# Substitutions in a minibinder against a DUF2726 domain-containing protein

The target is a DUF2726 domain-containing protein from Deinococcus ficus.

Target sequence: MAALVLTVALQLWLRRLPVREAPAGMRVRTSGAGGYAQRAVLNVGEQSARQALVAALPNGYHVLPCVRVLDFVDVPAAMKPRLMGHVDLLVVDRRFTPVVVVEVDGPFHHTPQQRRRDAAKDHALRMAGIPVVRVAARGRQTGQDLYRQVQPHL

Starting binder sequence: MYRRYTKAEVAALIDAFFDADNPEALSALSPDARRDFLEYRRRRGLDGPPDIDEFLSFLHELWRRAR

This is the structural model for those sequences.
Amino acid sequence: MAALVLTVALQLWLRRLPVREAPAGMRVRTSGAGGYAQRAVLNVGEQSARQALVAALPNGYHVLPCVRVLDFVDVPAAMKPRLMGHVDLLVVDRRFTPVVVVEVDGPFHHTPQQRRRDAAKDHALRMAGIPVVRVAARGRQTGQDLYRQVQPHL
Amino acid sequence: MYRRYTKAEVAALIDAFFDADNPEALSALSPDARRDFLEYRRRRGLDGPPDIDEFLSFLHELWRRAR
């Protein structure tokens, strides 16, 4: 009687608990004070992509997370206010020279102003000769899939 | 030929382009800049509606030439 009901309830509860993974776009936040708090540098999808890429890349490459464009691209002075953003992942060689940018695309689109800022970033990277690979945040990509997309630029 | 632009004038064109509400980039350009952008496209054989990358390439060329 009660034991059967509890068993069924537990089974349904257990099946729900392991099903939930953090959304790909979530950036895990820890506690803080006074409106200040730390959070993960990368969201879950970006972290997963980085881990898979690190595992697949040959020795001699590093995958730097969350790098500001202005830290690795020289741009015209008038463009600097429009290039204050970052790239998700930057693959560099042994001398920390940029090799390829990997962007982990989210599911949301931006205003016209944000699209222009994204286009300015893409333009700056292309003019600097730095290729960009885009991967879907929601898909589970293997390290081989990511490596295949990145390998032509190595 | 392109009119001569100062660095300050090109910076103002860049600001107007990025701050415009309308995605049509020609409306963000001054009359002189629109004429020069159309000449830029003509020299390169560019057809169809301009995209954002064409505007950025044009503005970069003006910046490189500006005093």

All structures and binding effects described here are computed predictions, not laboratory measurements.

## 1. F18E

Phe18, in the binder's first helix, rests against target residues Met79, Arg82, Arg116 and Ala120. With glutamate there, the design ranks far worse than the start, which remains the working design. No reliable binding arrangement emerges. Although the nearby arginines might seem to invite an acid, this site probably needs a broad nonpolar surface against their hydrocarbon stems.

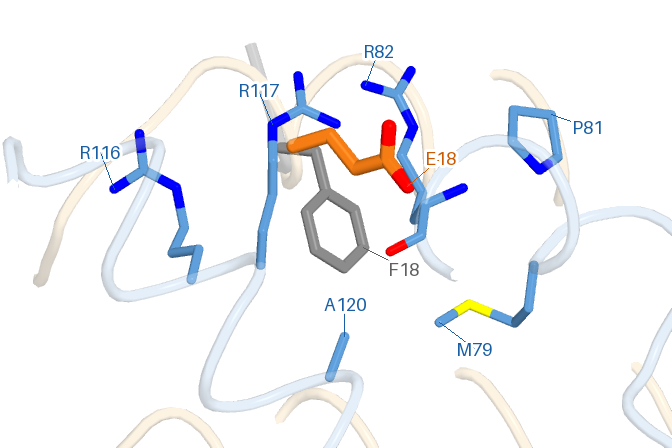
F18E laid onto the earlier pose near target Met79, Arg82, Arg116 and Ala120, with the old side chain gray, the new one orange and target residues blue. Throughout, dashed lines are the polar contacts of just the one model drawn; some don't hold up in repeat predictions, and the text doesn't count them.

## 2. F17A

The neighboring binder residue, Phe17, lies against target Arg116 and hydrogen-bonds to it through the backbone. Alanine ranks worse, and the binder's placement becomes uncertain. Since alanine could still offer the backbone bond, the missing ring is the likely cause.

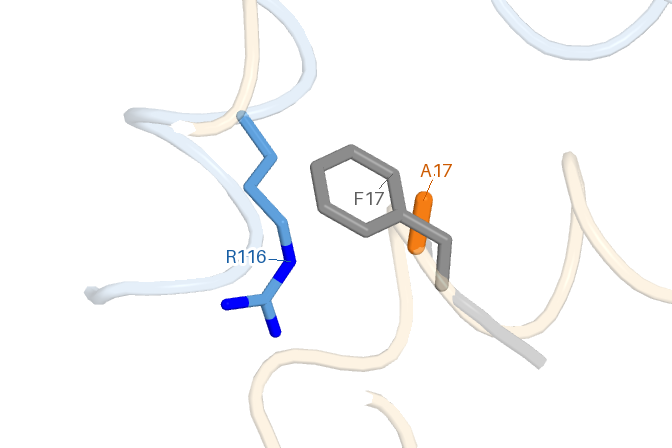
F17A laid onto the earlier pose, with target Arg116.

## 3. I52V

Ile52, in the binder's third helix, touches target Arg116 and Ala119. Shortening it to valine leaves the ranking about level, so the substitution is not kept. Valine reaches the same partners, suggesting that isoleucine's extra carbon contributes little.

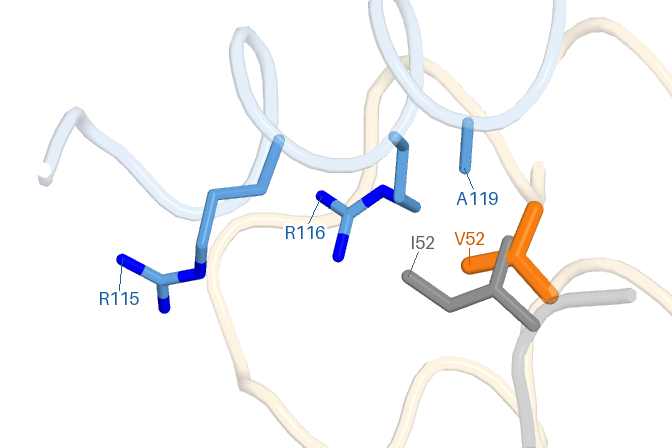
I52V with target Arg115, Arg116 and Ala119.

## 4. P23E

Binder Pro23 sits in a loop and only grazes target Arg116. Glutamate makes no appreciable difference to the ranking, and proline stays. The new side chain meets target Pro112 and forms a salt bridge with Arg115, but these gains may be offset by losing proline's rigidity.

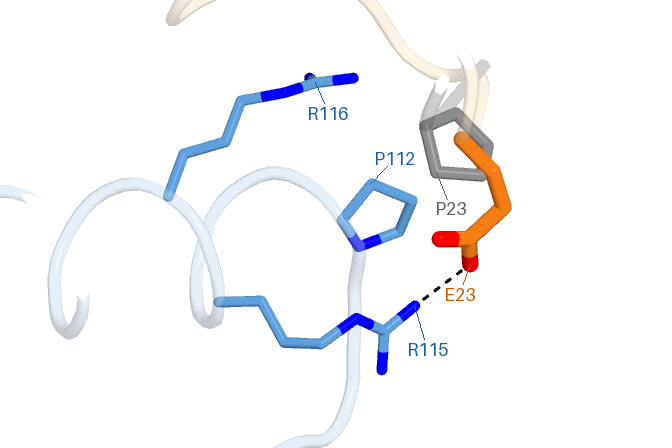
P23E with target Pro112, Arg115 and Arg116.

## 5. F18L

Leucine replaces the binder's Phe18 ring amid target Met79, Arg82, Arg116 and Ala120. This design ranks worse, with no dependable docking position. Hydrophobicity alone appears insufficient, perhaps because leucine lacks the ring's reach and flat face.

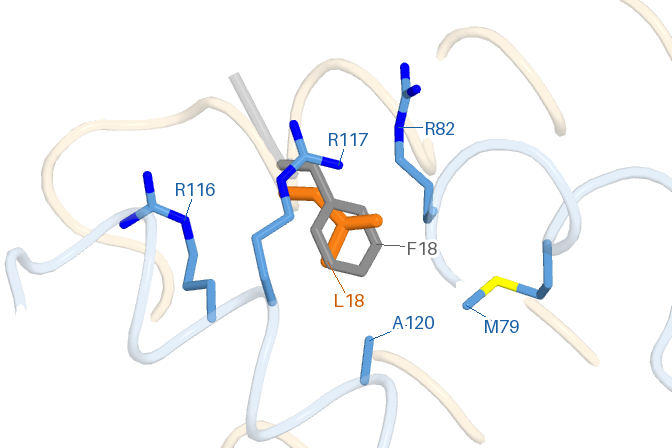
F18L with target Met79, Arg82, Arg116, Arg117 and Ala120.

## 6. D15Y

Asp15, on the binder's first helix, forms a salt bridge with target Arg82. Tyrosine in its place ranks far worse. The prediction no longer settles on a complex, plausibly because the charge pair is gone and a bulky ring must be accommodated instead.

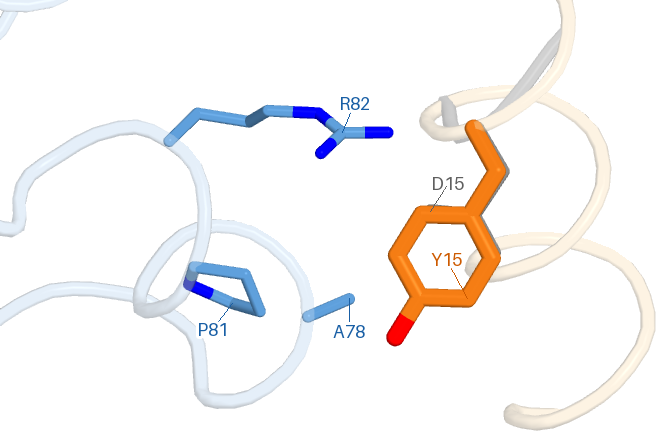
D15Y with target Ala78, Pro81 and Arg82.

## 7. A20S

In the loop after the binder's first helix, Ala20 makes backbone hydrogen bonds to target Gln113 and Arg116. The serine version ranks better and becomes the working design. Ser20 retains the bond to Arg116 but not the one to Gln113, while binder Ile52 gains contact with target Arg115. The hydroxyl has no evident target partner, so any benefit may come indirectly through the loop's shape.

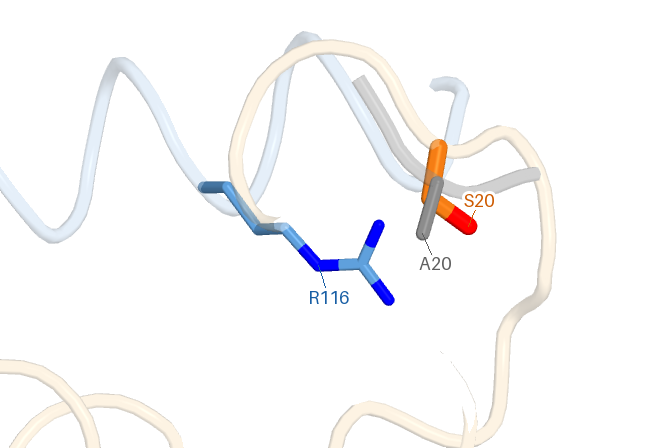
A20S with target Arg116.

## 8. L56E

Binder Leu56, in the third helix, nestles against target Ala119, Ala120 and His123. Glutamate ranks far worse than the working design and leaves the binding mode unresolved. The alanines offer nothing to balance a charge, so burying an acid against them is probably costly.

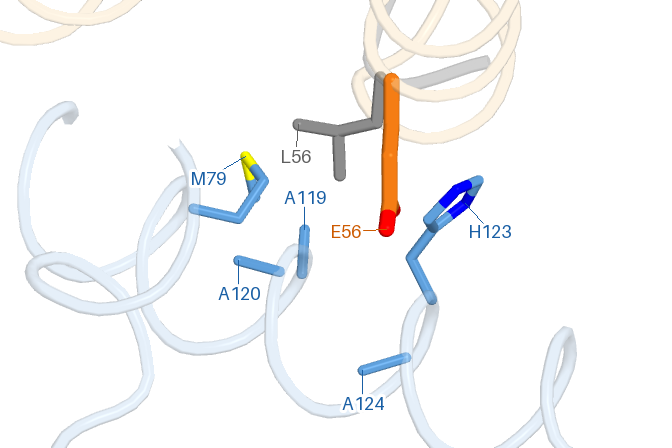
L56E laid onto the earlier pose, with target Met79, Ala119, Ala120, His123 and Ala124.

## 9. H60F

One turn further along the binder helix, His60 contacts target Pro76. The design with phenylalanine ranks worse. The new ring still meets Pro76, but binder Phe18 loses a contact it has with target Arg117 in the working design. A slightly larger ring may shift how the binder sits.

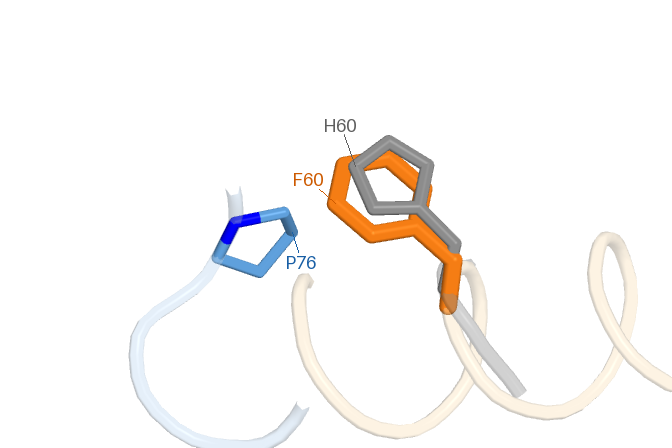
H60F with target Pro76.

## 10. F18I

Isoleucine takes the place of binder Phe18, which in the working design touches target Met79, Arg82, Arg116, Arg117 and Ala120. The result ranks far worse. Ile18 keeps the arginines but misses Met79 and Ala120.

Binder Asp15 now leans against target Arg82, but the losses spread: binder Phe17 gives up its backbone bond to target Arg116, binder Ile52 leaves target Arg115, and binder Trp63 leaves target Pro76. As with glutamate and leucine, the smaller side chain seems unable to fill the space that seats the binder.

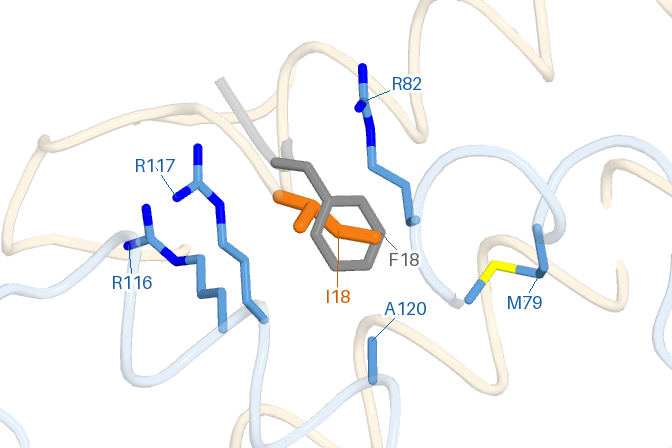
F18I with target Met79, Arg82, Arg116, Arg117 and Ala120.

## 11. D53L

Asp53, in the binder's third helix, hydrogen-bonds to target His123 and forms a salt bridge with Arg126. Swapping it for leucine ranks worse. Leu53 lies against target Ala119 and His123, and binder His60 also reaches His123. This added packing apparently does not repay the lost polar interactions.

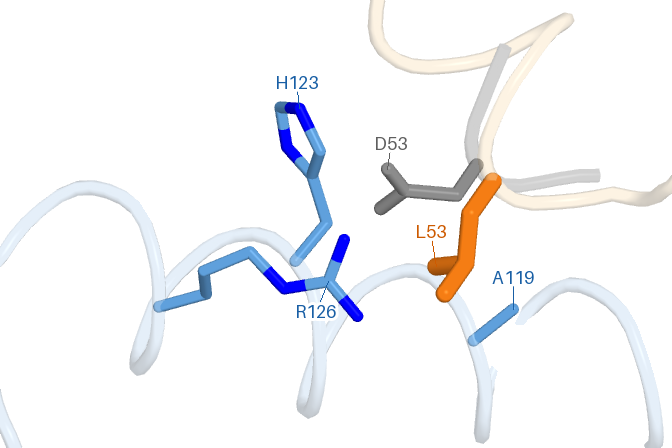
D53L with target Ala119, His123 and Arg126.

## 12. N22Q

Binder loop residue Asn22 makes a backbone hydrogen bond to target Arg116. Glutamine, longer by one carbon, ranks worse. The bond survives, so the contacts do not explain the drop.

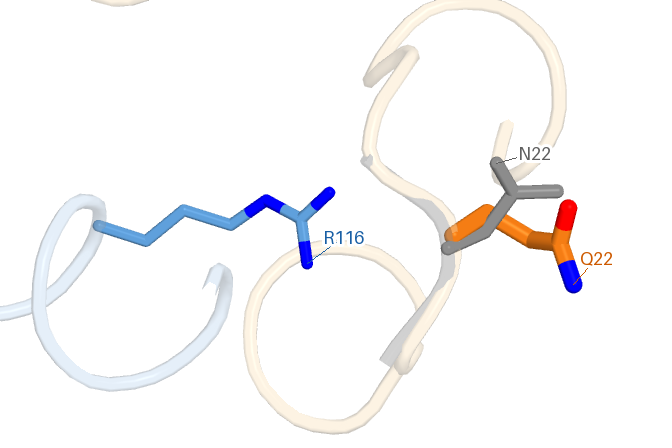
N22Q with target Arg116.

## 13. E24Y

Glu24, in the same binder loop, has only a faint contact with target Arg116. Here tyrosine ranks worse. It finds no stable partner, and binder residues Phe18, Ile52 and Leu56 lose touch with target Arg117, Arg115 and Ala119, respectively. Removing a negative charge near this arginine-rich surface may loosen the wider fit.

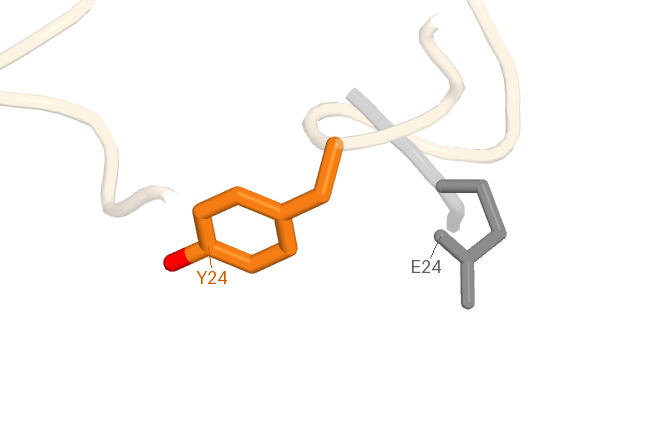
E24Y with the old binder laid onto the new pose and no target residue close enough to draw.

## 14. F17K

Lysine replaces binder Phe17, which lies against target Arg116 and bonds to it through the backbone. The design ranks far worse, and no trustworthy complex is predicted. Like alanine, lysine lacks the ring, and its positive charge probably adds repulsion from Arg116.

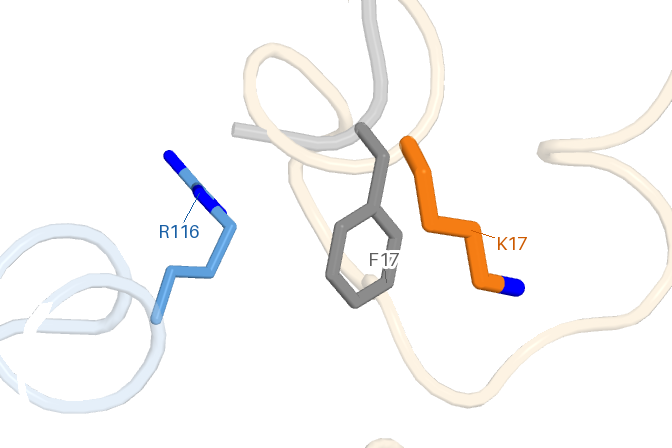
F17K with target Arg116.

## 15. D53S

Binder Asp53, the partner of target His123 and Arg126, becomes serine. The ranking is essentially unchanged, and the working design keeps aspartate. Ser53 hydrogen-bonds to Arg126. Taken with the leucine result, this suggests that a polar link to Arg126 matters more than a full charge.

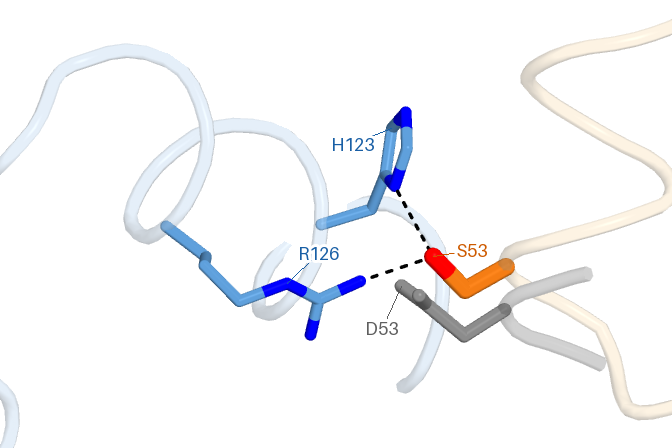
D53S with target His123 and Arg126.

## 16. I52D

Aspartate is substituted for binder Ile52, which now rests against target Arg115, Arg116 and Ala119. This design ranks better and takes over as the working design, carrying A20S with it. Asp52 forms a salt bridge with Arg115 and still touches Ala119. Valine has already hinted that full bulk is unnecessary here, and charge pairing seems to be worth more than the packing it replaces.

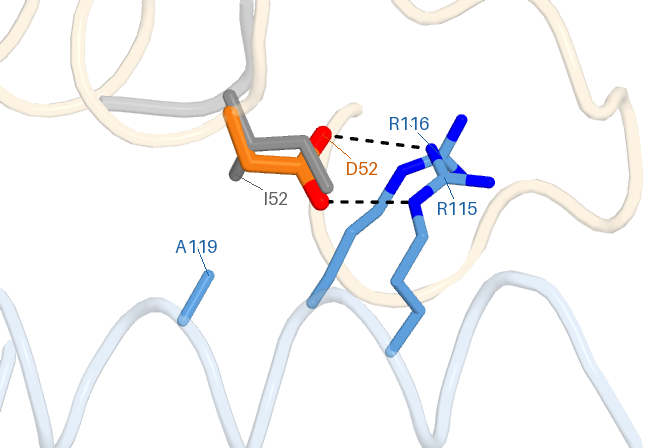
I52D with target Arg115, Arg116 and Ala119.

## 17. A25Y

Binder loop residue Ala25 just brushes target Arg116. With tyrosine, the design ranks better, and the substitution is kept. Tyr25 itself remains at the fringe of Arg116. Elsewhere, binder Pro23 gains contact with target Pro112, and binder Ser57 hydrogen-bonds to target His123 as binder Asp53 releases it. The gain appears indirect, perhaps a small repositioning of the loop and third helix.

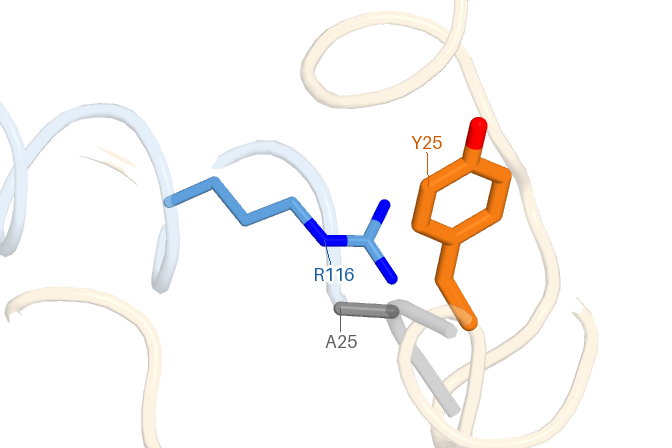
A25Y with target Arg116.

## The resulting design

The best design combines A20S, I52D and A25Y. It ranks far better than the start, and its interface is predicted with confidence.

Final binder sequence: MYRRYTKAEVAALIDAFFDSDNPEYLSALSPDARRDFLEYRRRRGLDGPPDDDEFLSFLHELWRRAR

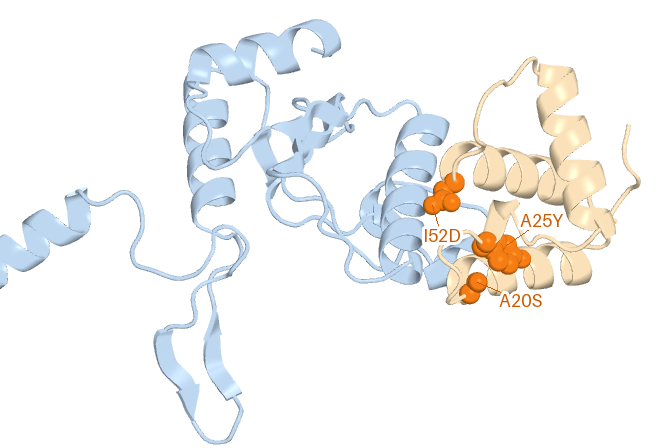
The final complex, with the target pale blue, the binder pale orange and side chains that differ from the start as orange spheres.

## What the target wants from a binder

The predictions favor a hydrophobic core with aromatic anchors. Binder Phe18 spans target Met79, Arg82, Arg116 and Ala120, and even leucine or isoleucine ranks worse there. Binder Phe17 covers target Arg116, and binder Leu56 suits the patch formed by target Ala119, Ala120 and His123. Binder Ile14 and Trp63, both untested, extend this surface toward target Pro76, Ala78 and Met79.

Around the core, the predictions favor acidic or polar partners for the target's arginines: binder Asp15 and the untested Asp19 for Arg82, binder Asp52 for Arg115, and aspartate or serine at binder position 53 for Arg126. An added salt bridge is no guarantee, as P23E shows.

The binder loop contributes largely through backbone hydrogen bonds to target Gln113, Arg115 and Arg116. Ser20 and Tyr25 are favored there, probably for indirect reasons, while Asn22 and Glu24 outrank the replacements tried.

The predictions argue against shrinking or charging the binder's aromatic anchors, burying an acid at position 56, replacing His60 with phenylalanine, and trading the acids at positions 15 and 53 for bulky uncharged side chains.